The surface this binder covers is a patch of exposed phenylalanines, bordered by polar and charged side chains from nearby helices and loops. It belongs to a response regulator receiver domain-containing protein from Bacteroidota, and our 67-residue minibinder lays two helices across it.

Target sequence: MKVLIAEDETLLLKLLTDKFQKEDFEVIACPDGFSAIEMYDKEFPDIVITDLQMPFSNGFELIFHIRNTRESSTPIIVLSNTNIESKIITSLELGASDFIEKPFRLNELIMRVRRLINVSLVRH

Starting binder: SNETYAEKISRFLDPDQIFFKKRAKELKKLKAAGKKSGAGLKKYLARKASVQNEIKARKEVKMKALQ

Modelled complex:
């Protein structure tokens, strides 16, 4: 299973990378939205985890790219430290599969990832 | 509870939220119409390509502003 993680906070990106590798995921770690879009197109991950607020190319653009440009149903989990309801609603309307507010428990994130991947596999 | 000043500014000053939401809604309508006719499909594909050009131009402006 291949997970793409788009997160500009270096410590959090490393913590997520280490956790998912311990859970036997191949991890594609992206520190910004430009690299995340490029690597999505190159690697075709089974799931995407993205922060909404990244420099230059925020999470809205990444969601739009996956859903509209590539027309892909790849599961997308949004991580956010904002309480702003309109941004949450917009991410879901653009096609995010789930939203998790920071701070979050790593084991909860893992469980939500496994649920979304399992639902995707069953729908065939 | 009361919305802070920073929260109010974020809600009104996020142009990427507005930009992508509007284009996503437009493309969804055109895609649905494109499933019904060849003329609709051409229109959808043409608008999809032009949206990519808008995104590219927008990124170029952002990159120049940061240099």
């Amino acid at each position: 299973m291949k997970v793409l993680i788009a997160e500009d906070e270096t410590l959090l990106l490393k913590l997520l990378t280490d956790k998912f590798q311990k859970e036997d995921f191949e991890v594609i770690a992206c520190p910004d939205g430009f690299s995340a879009i490029e690597m999505y197109d190159k690697e075709f991950p089974d799931i995407v985890i993205t922060d909404l607020q990244m420099p230059f190319s925020n999470g809205f653009e990444l969601i739009f790219h996956i859903r509209n440009t590539r027309e892909s149903s790849t599961p997308i989990i949004v991580l956010s430290n904002t309480n702003i309801e309109s941004k949450i609603i917009t991410s879901l309307e653009l096609g995010a599969s789930d939203f998790i507010e920071k701070p979050f428990r790593l084991n909860e994130l893992i469980m939500r990832v496994r649920r979304l991947i399992n639902v995707s596999l069953v729908r065939h | 509870s009361n919305e802070t000043y920073a929260e109010k500014i974020s809600r009104f000053l996020d142009p990427d939220q507005i930009f992508f939401k509007k284009r996503a809604k437009e493309l969804k309508k055109l895609k649905a119409a494109g499933k019904k006719s060849g003329a609709g499909l051409k229109k959808y594909l043409a608008r999809k390509a032009s949206v990519q050009n808008e995104i590219k131009a927008r990124k170029e402006v952002k990159m120049k502003a940061l240099q």

Every structure and binding effect here is computed rather than measured. Each variant makes its swaps in the best binder so far, which we call the parent.

Q: How does the lysine 59 to histidine variant bind compared with the starting binder?

A: It is predicted to bind more tightly, and becomes the parent. On the binder's second helix, Lys59 rests against target Phe34 and forms a salt bridge with target Glu61. Histidine keeps the Phe34 contact and both touches and hydrogen-bonds to Glu61. A compact polar ring may suit a spot between an aromatic group and an acid.

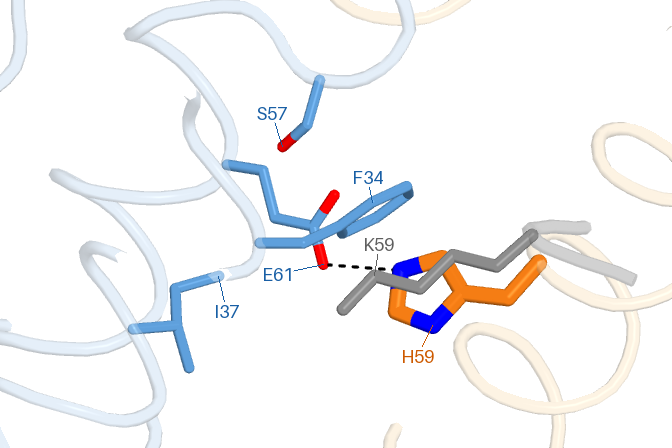
Lysine 59 to histidine, with the old side chain gray, the new one orange, and target residues including Phe34 and Glu61 blue. Throughout, dashed lines are the polar contacts of just the one model drawn; the discussion ignores those that don't recur across predictions.

Q: Is glutamine 17 to threonine, together with histidine 59 to phenylalanine, likely to harm binding?

A: Yes, the predicted harm is large. The parent's Gln17, on the first helix, lies against target Phe60, Lys87 and Thr90 and hydrogen-bonds to Ser86 and Thr90. Threonine has less reach, and phenylalanine cannot replace histidine's hydrogen bond. The variant cannot be placed reliably on the target, and either swap could be responsible.

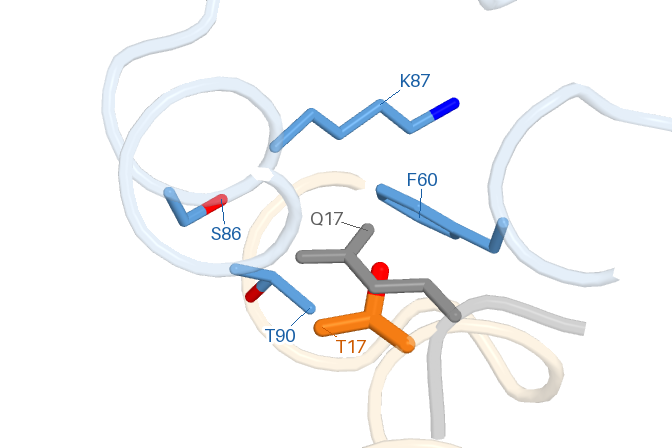
Glutamine 17 to threonine, near target Phe60, Ser86, Lys87 and Thr90.

Q: If we change alanine 33 to glutamate, would you call the result a stronger or weaker binder?

A: Neither; predicted binding is comparable, so the parent stays. Neither side chain makes lasting contact with the target from this first-helix position, which probably explains why the added charge matters so little.

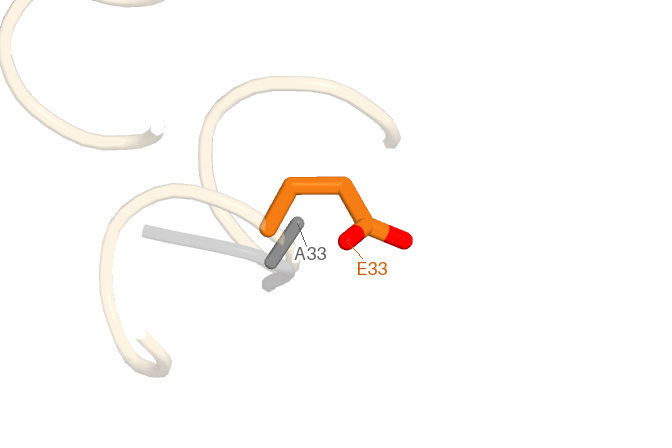
Alanine 33 to glutamate, with no target residue near enough to draw.

Q: Suppose we swap glycine 38 to proline and histidine 59 to phenylalanine. Would that be an upgrade?

A: No, a large predicted downgrade, with no dependable model of the complex. Binder Gly38 has no steady target contact, though proline could disturb the second helix. Phenylalanine again removes the group that hydrogen-bonds to target Glu61, but this pair cannot separate the two effects.

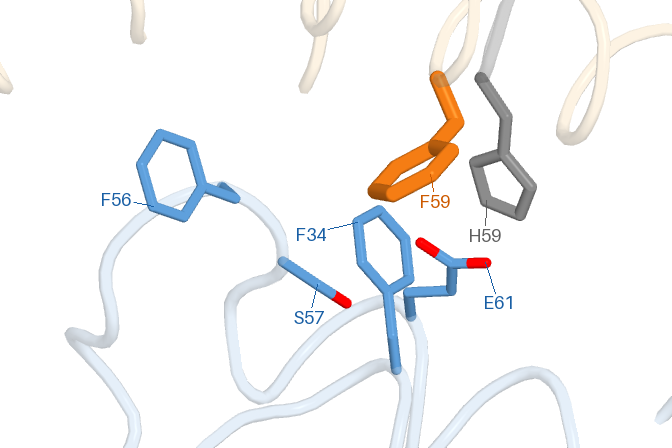
Histidine 59 to phenylalanine, overlaid on the parent's pose beside target Phe34, Phe56 and Glu61.

Q: Would glutamine 17 to asparagine be a gain or a loss for binding?

A: A large computed loss. Asparagine carries the same amide on a chain one carbon shorter. It still reaches target Phe60 and Thr90, but loses the hydrogen bonds to Ser86 and the contact with Lys87. Binder Lys21 also slips off target Thr90. Reach appears to matter here.

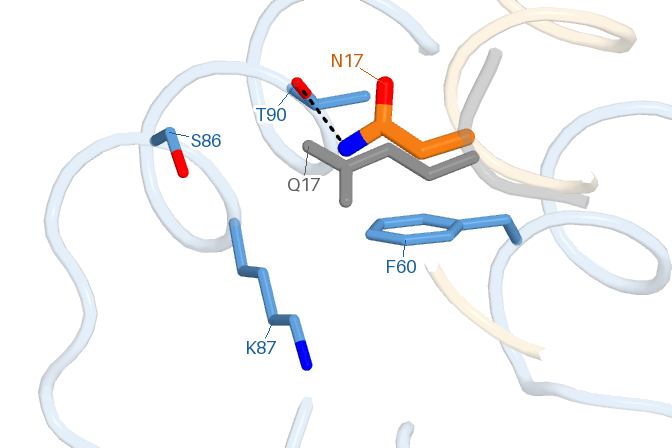
Glutamine 17 to asparagine, among target Phe60, Ser86, Lys87 and Thr90.

Q: Before we order phenylalanine 20 to methionine with histidine 59 to tyrosine, does the pair hurt binding?

A: Yes, predicted binding suffers badly. Binder Phe20, on the first helix, nestles among target Phe60, Glu61, Phe64 and Leu94. Flexible methionine may fill that space less well than a flat ring, while tyrosine is bulkier than histidine. No convincing bound arrangement emerges, so both explanations remain guesses.

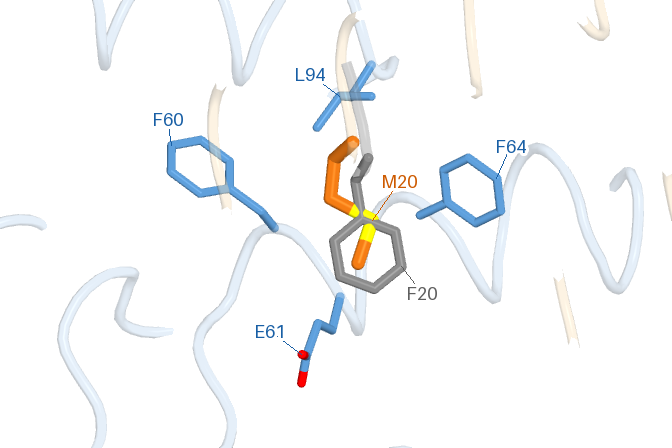
Phenylalanine 20 to methionine, among target Phe60, Glu61, Phe64 and Leu94.

Q: How does a variant with lysine 22 to glutamate and histidine 59 to tyrosine compare with the parent?

A: It is predicted to bind far more weakly. Binder position 22, on the first helix, has no steady target partner before or after. Tyr59 keeps target Phe34 but, despite its hydroxyl, no longer engages target Glu61. That makes tyrosine the likelier cause, although the charge reversal could contribute.

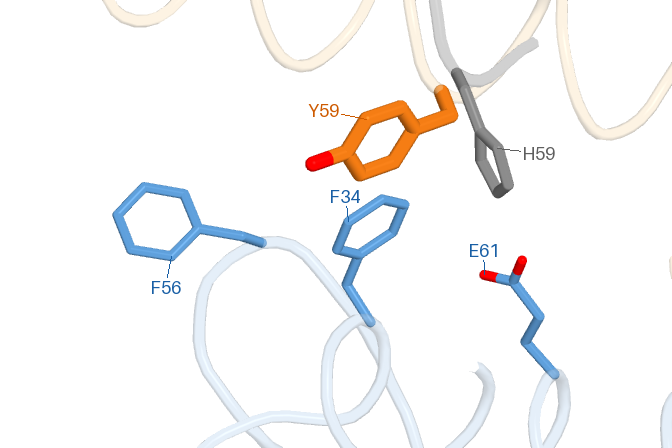
Histidine 59 to tyrosine, near target Phe34, Phe56 and Glu61.

Q: Are arginine 23 to lysine and leucine 27 to tyrosine likely to be harmful together?

A: Yes, they are predicted to be harmful. Both first-helix positions still touch target Phe64, and tyrosine also reaches target Asn68. On the binder's second helix, however, Val51 loses target Phe64 and Gln52 no longer sits snugly against target Thr69. Perhaps the larger ring shifts how the helices share this surface.

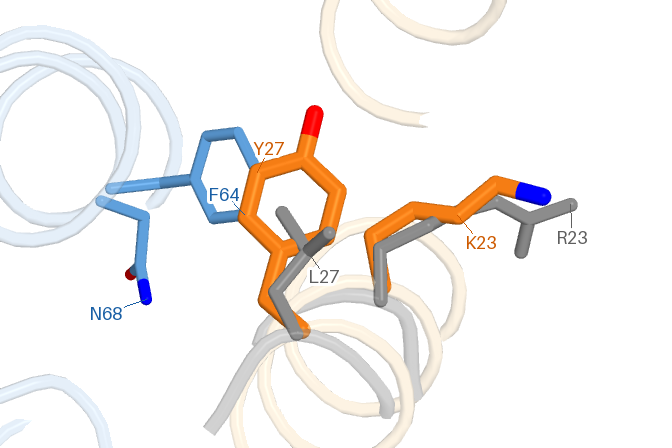
Arginine 23 to lysine and leucine 27 to tyrosine, beside target Phe64 and Asn68.

Q: With histidine 59 to phenylalanine alone, would you expect a stronger or weaker binder?

A: Much weaker, by prediction. The new ring still meets target Phe34, but both the packing and the hydrogen bond with target Glu61 disappear. This swap could by itself account for the earlier pairs that contain it. Lysine and histidine engage Glu61, whereas phenylalanine and tyrosine do not, suggesting that this acid needs a partner.

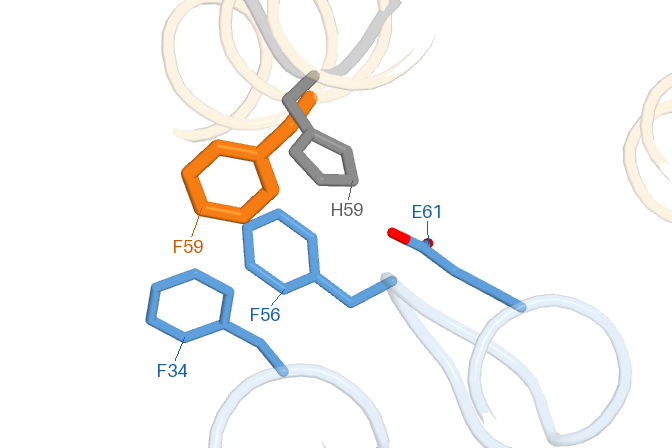
Histidine 59 to phenylalanine, near target Phe34, Phe56 and Glu61.

Q: Suppose someone swaps leucine 27 to methionine. Is that an upgrade?

A: No, a modelled downgrade. Leucine sits against target Phe64, whereas methionine only grazes Phe64 and Asn68. Branched leucine seems to fit this spot better than a flexible chain or, less certainly, the larger tyrosine.

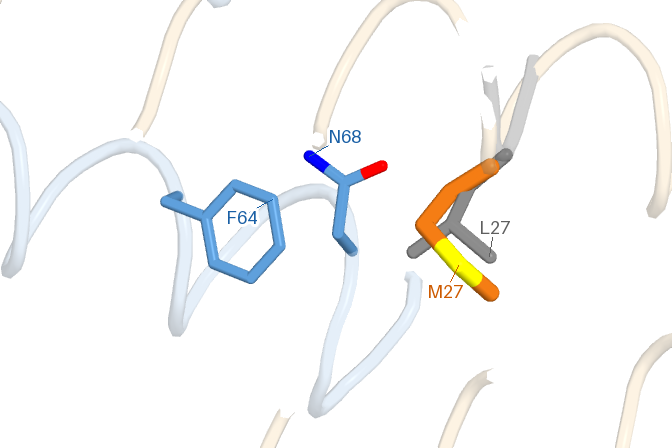
Leucine 27 to methionine, beside target Phe64 and Asn68.

Q: Would arginine 11 to alanine plus lysine 48 to asparagine be a gain or a loss?

A: A large predicted loss. On the first helix, Ala11 picks up a contact with target Ile84 that arginine lacks. On the second, Lys48 hydrogen-bonds to the backbone of target Thr69 and forms a salt bridge with Glu71, while short, neutral asparagine merely brushes target Asn68 and Glu71. Losing lysine's reach and charge is the likelier explanation, though it is not tested alone.

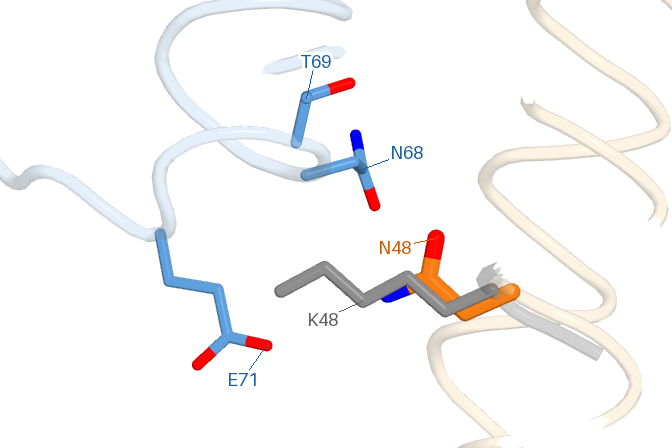
Lysine 48 to asparagine, near target Asn68, Thr69 and Glu71.

Q: Before proline 15 to glutamate and glutamine 17 to glutamate go on the order sheet, do they hurt binding?

A: No, they are predicted to help greatly, and both join His59 in the new parent. Binder Glu17 keeps glutamine's packing and hydrogen-bonds to target Ser86 and Thr90, giving up the bond to the Ser86 backbone but adding a salt bridge with Lys87. Binder position 15 has no steady target contact either way. Nearby on the first helix, Ile9 gains contact with target Pro55, and Leu13 with target Leu52 and Gln53. This variant alone cannot tell us which swap deserves the credit.

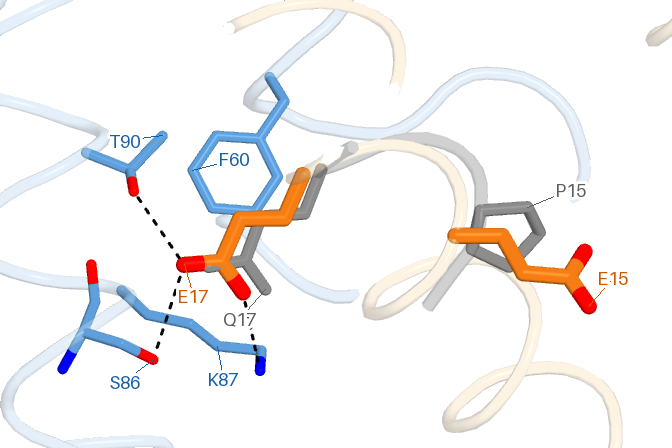
Proline 15 to glutamate and glutamine 17 to glutamate, with target Phe60, Ser86, Lys87 and Thr90.

Q: How does the phenylalanine 20 to serine variant bind compared with this parent?

A: Far more weakly, according to the prediction, which finds no trustworthy placement for it. Small, polar serine cannot cover target Phe60, Phe64 and Leu94 as the ring does, so it probably leaves a gap in the hydrophobic centre of the interface.

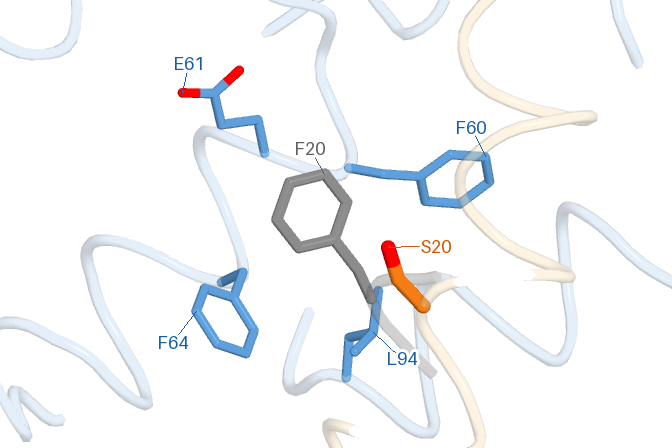
Phenylalanine 20 to serine, overlaid on the parent's pose among target Phe60, Glu61, Phe64 and Leu94.

Q: Is glutamate 17 to histidine, with arginine 23 to tyrosine, likely to harm binding?

A: Yes, severe harm is expected. His17 still hydrogen-bonds to target Ser86 and Thr90 but lacks the salt bridge to Lys87. Tyr23 keeps target Phe64 and adds a hydrogen bond to Asn68. Meanwhile, binder Lys21 loses target Thr90 and Glu93, and binder Ala24 loses target Phe64. The rings may displace their neighbours, at a cost that the new contacts do not repay.

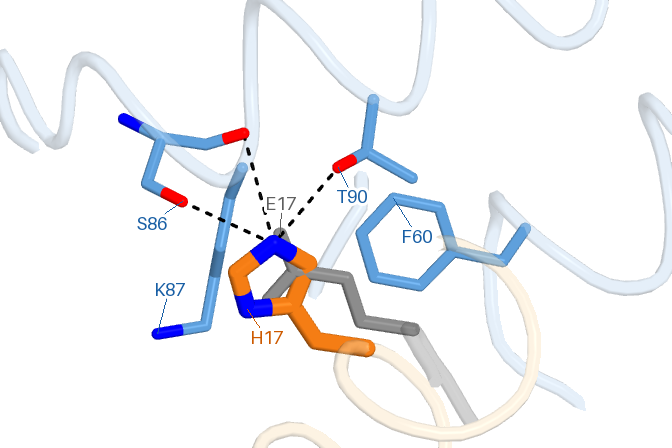
Glutamate 17 to histidine, near target Phe60, Ser86, Lys87 and Thr90.

Q: Do leucine 13 to tyrosine and glutamine 52 to aspartate make a stronger or weaker binder?

A: Weaker, as modelled. Tyrosine touches the same target residues as leucine: Leu52, Gln53, Asn58, Phe60 and Lys87. The shorter Asp52 loses glutamine's hydrogen bond to target Thr69, and binder Glu17 loses its bond to target Ser86. Either added bulk or lost reach could be responsible.

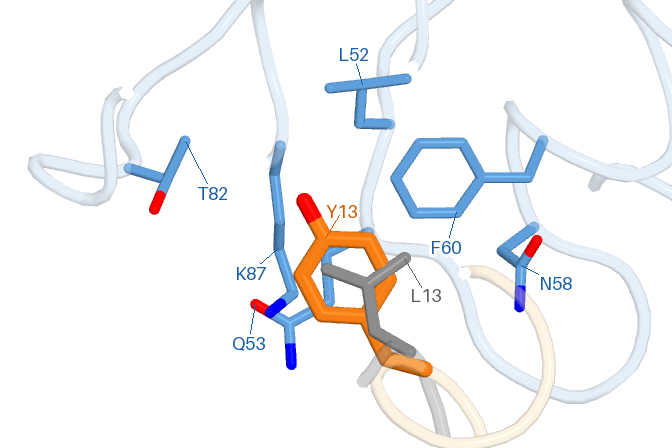
Leucine 13 to tyrosine, among target Leu52, Gln53, Asn58, Phe60 and Lys87.

Q: Suppose we swap glutamate 17 to glutamine. Would that be an upgrade?

A: No, more of a wash in the prediction, and the parent keeps Glu17. Glutamine replaces the salt bridge to target Lys87 with a hydrogen bond and regains the bond to the Ser86 backbone. Since this variant retains Glu15, the earlier gain probably owes most to proline 15 to glutamate. No direct contact explains that; removing proline may let the first helix settle better against the target.

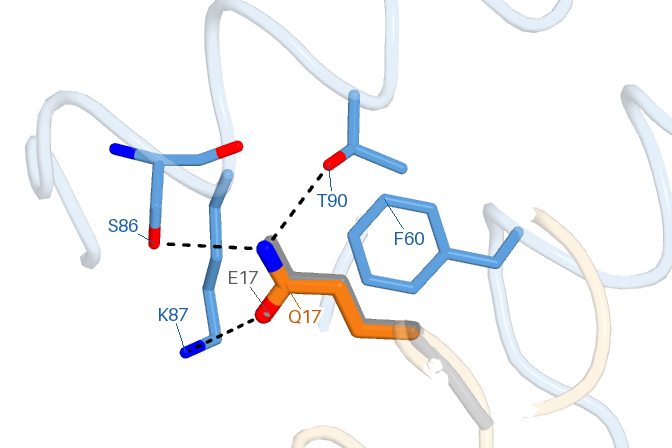
Glutamate 17 to glutamine, near target Phe60, Ser86, Lys87 and Thr90.

The best design overall carries proline 15 to glutamate, glutamine 17 to glutamate and lysine 59 to histidine. It is predicted to bind far better than the start, with a confidently modelled interface.

Final binder: SNETYAEKISRFLDEDEIFFKKRAKELKKLKAAGKKSGAGLKKYLARKASVQNEIKARHEVKMKALQ

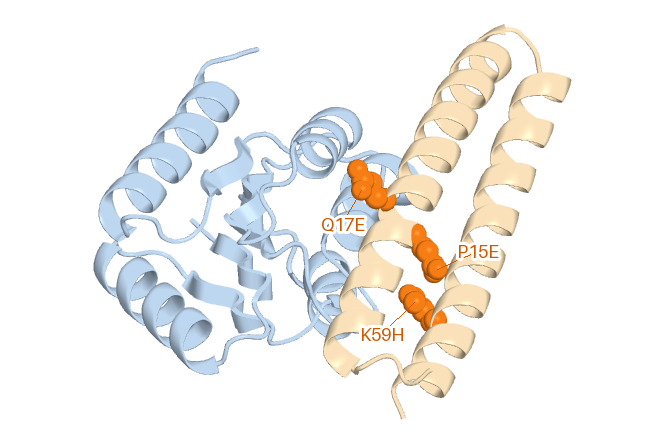
The final complex, with the target pale blue, the binder pale orange and the side chains changed from the start as orange spheres.

So what does this target want from a binder? The predictions favor a hydrophobic centre, with binder Phe20 against target Phe60, Phe64 and Leu94, and binder Leu27 against Phe64. Binder Ile9 and Leu13 extend the packing toward the target loop around Gln53.

Around that centre, they favor polar side chains of suitable reach: glutamate or glutamine at binder position 17 for target Ser86, Lys87 and Thr90, and histidine at 59 for target Phe34 and Glu61. Glutamate appears preferable to proline at binder position 15. Paired swaps suggest, less firmly, keeping binder Lys48 and Gln52 for the target's edge at Thr69 and Glu71.

The predictions argue against a small polar residue at binder position 20, a shortened side chain at 17, methionine at 27, and any ring at 59 that abandons target Glu61. They also counsel caution with bulkier residues that gain contacts while their neighbours lose them.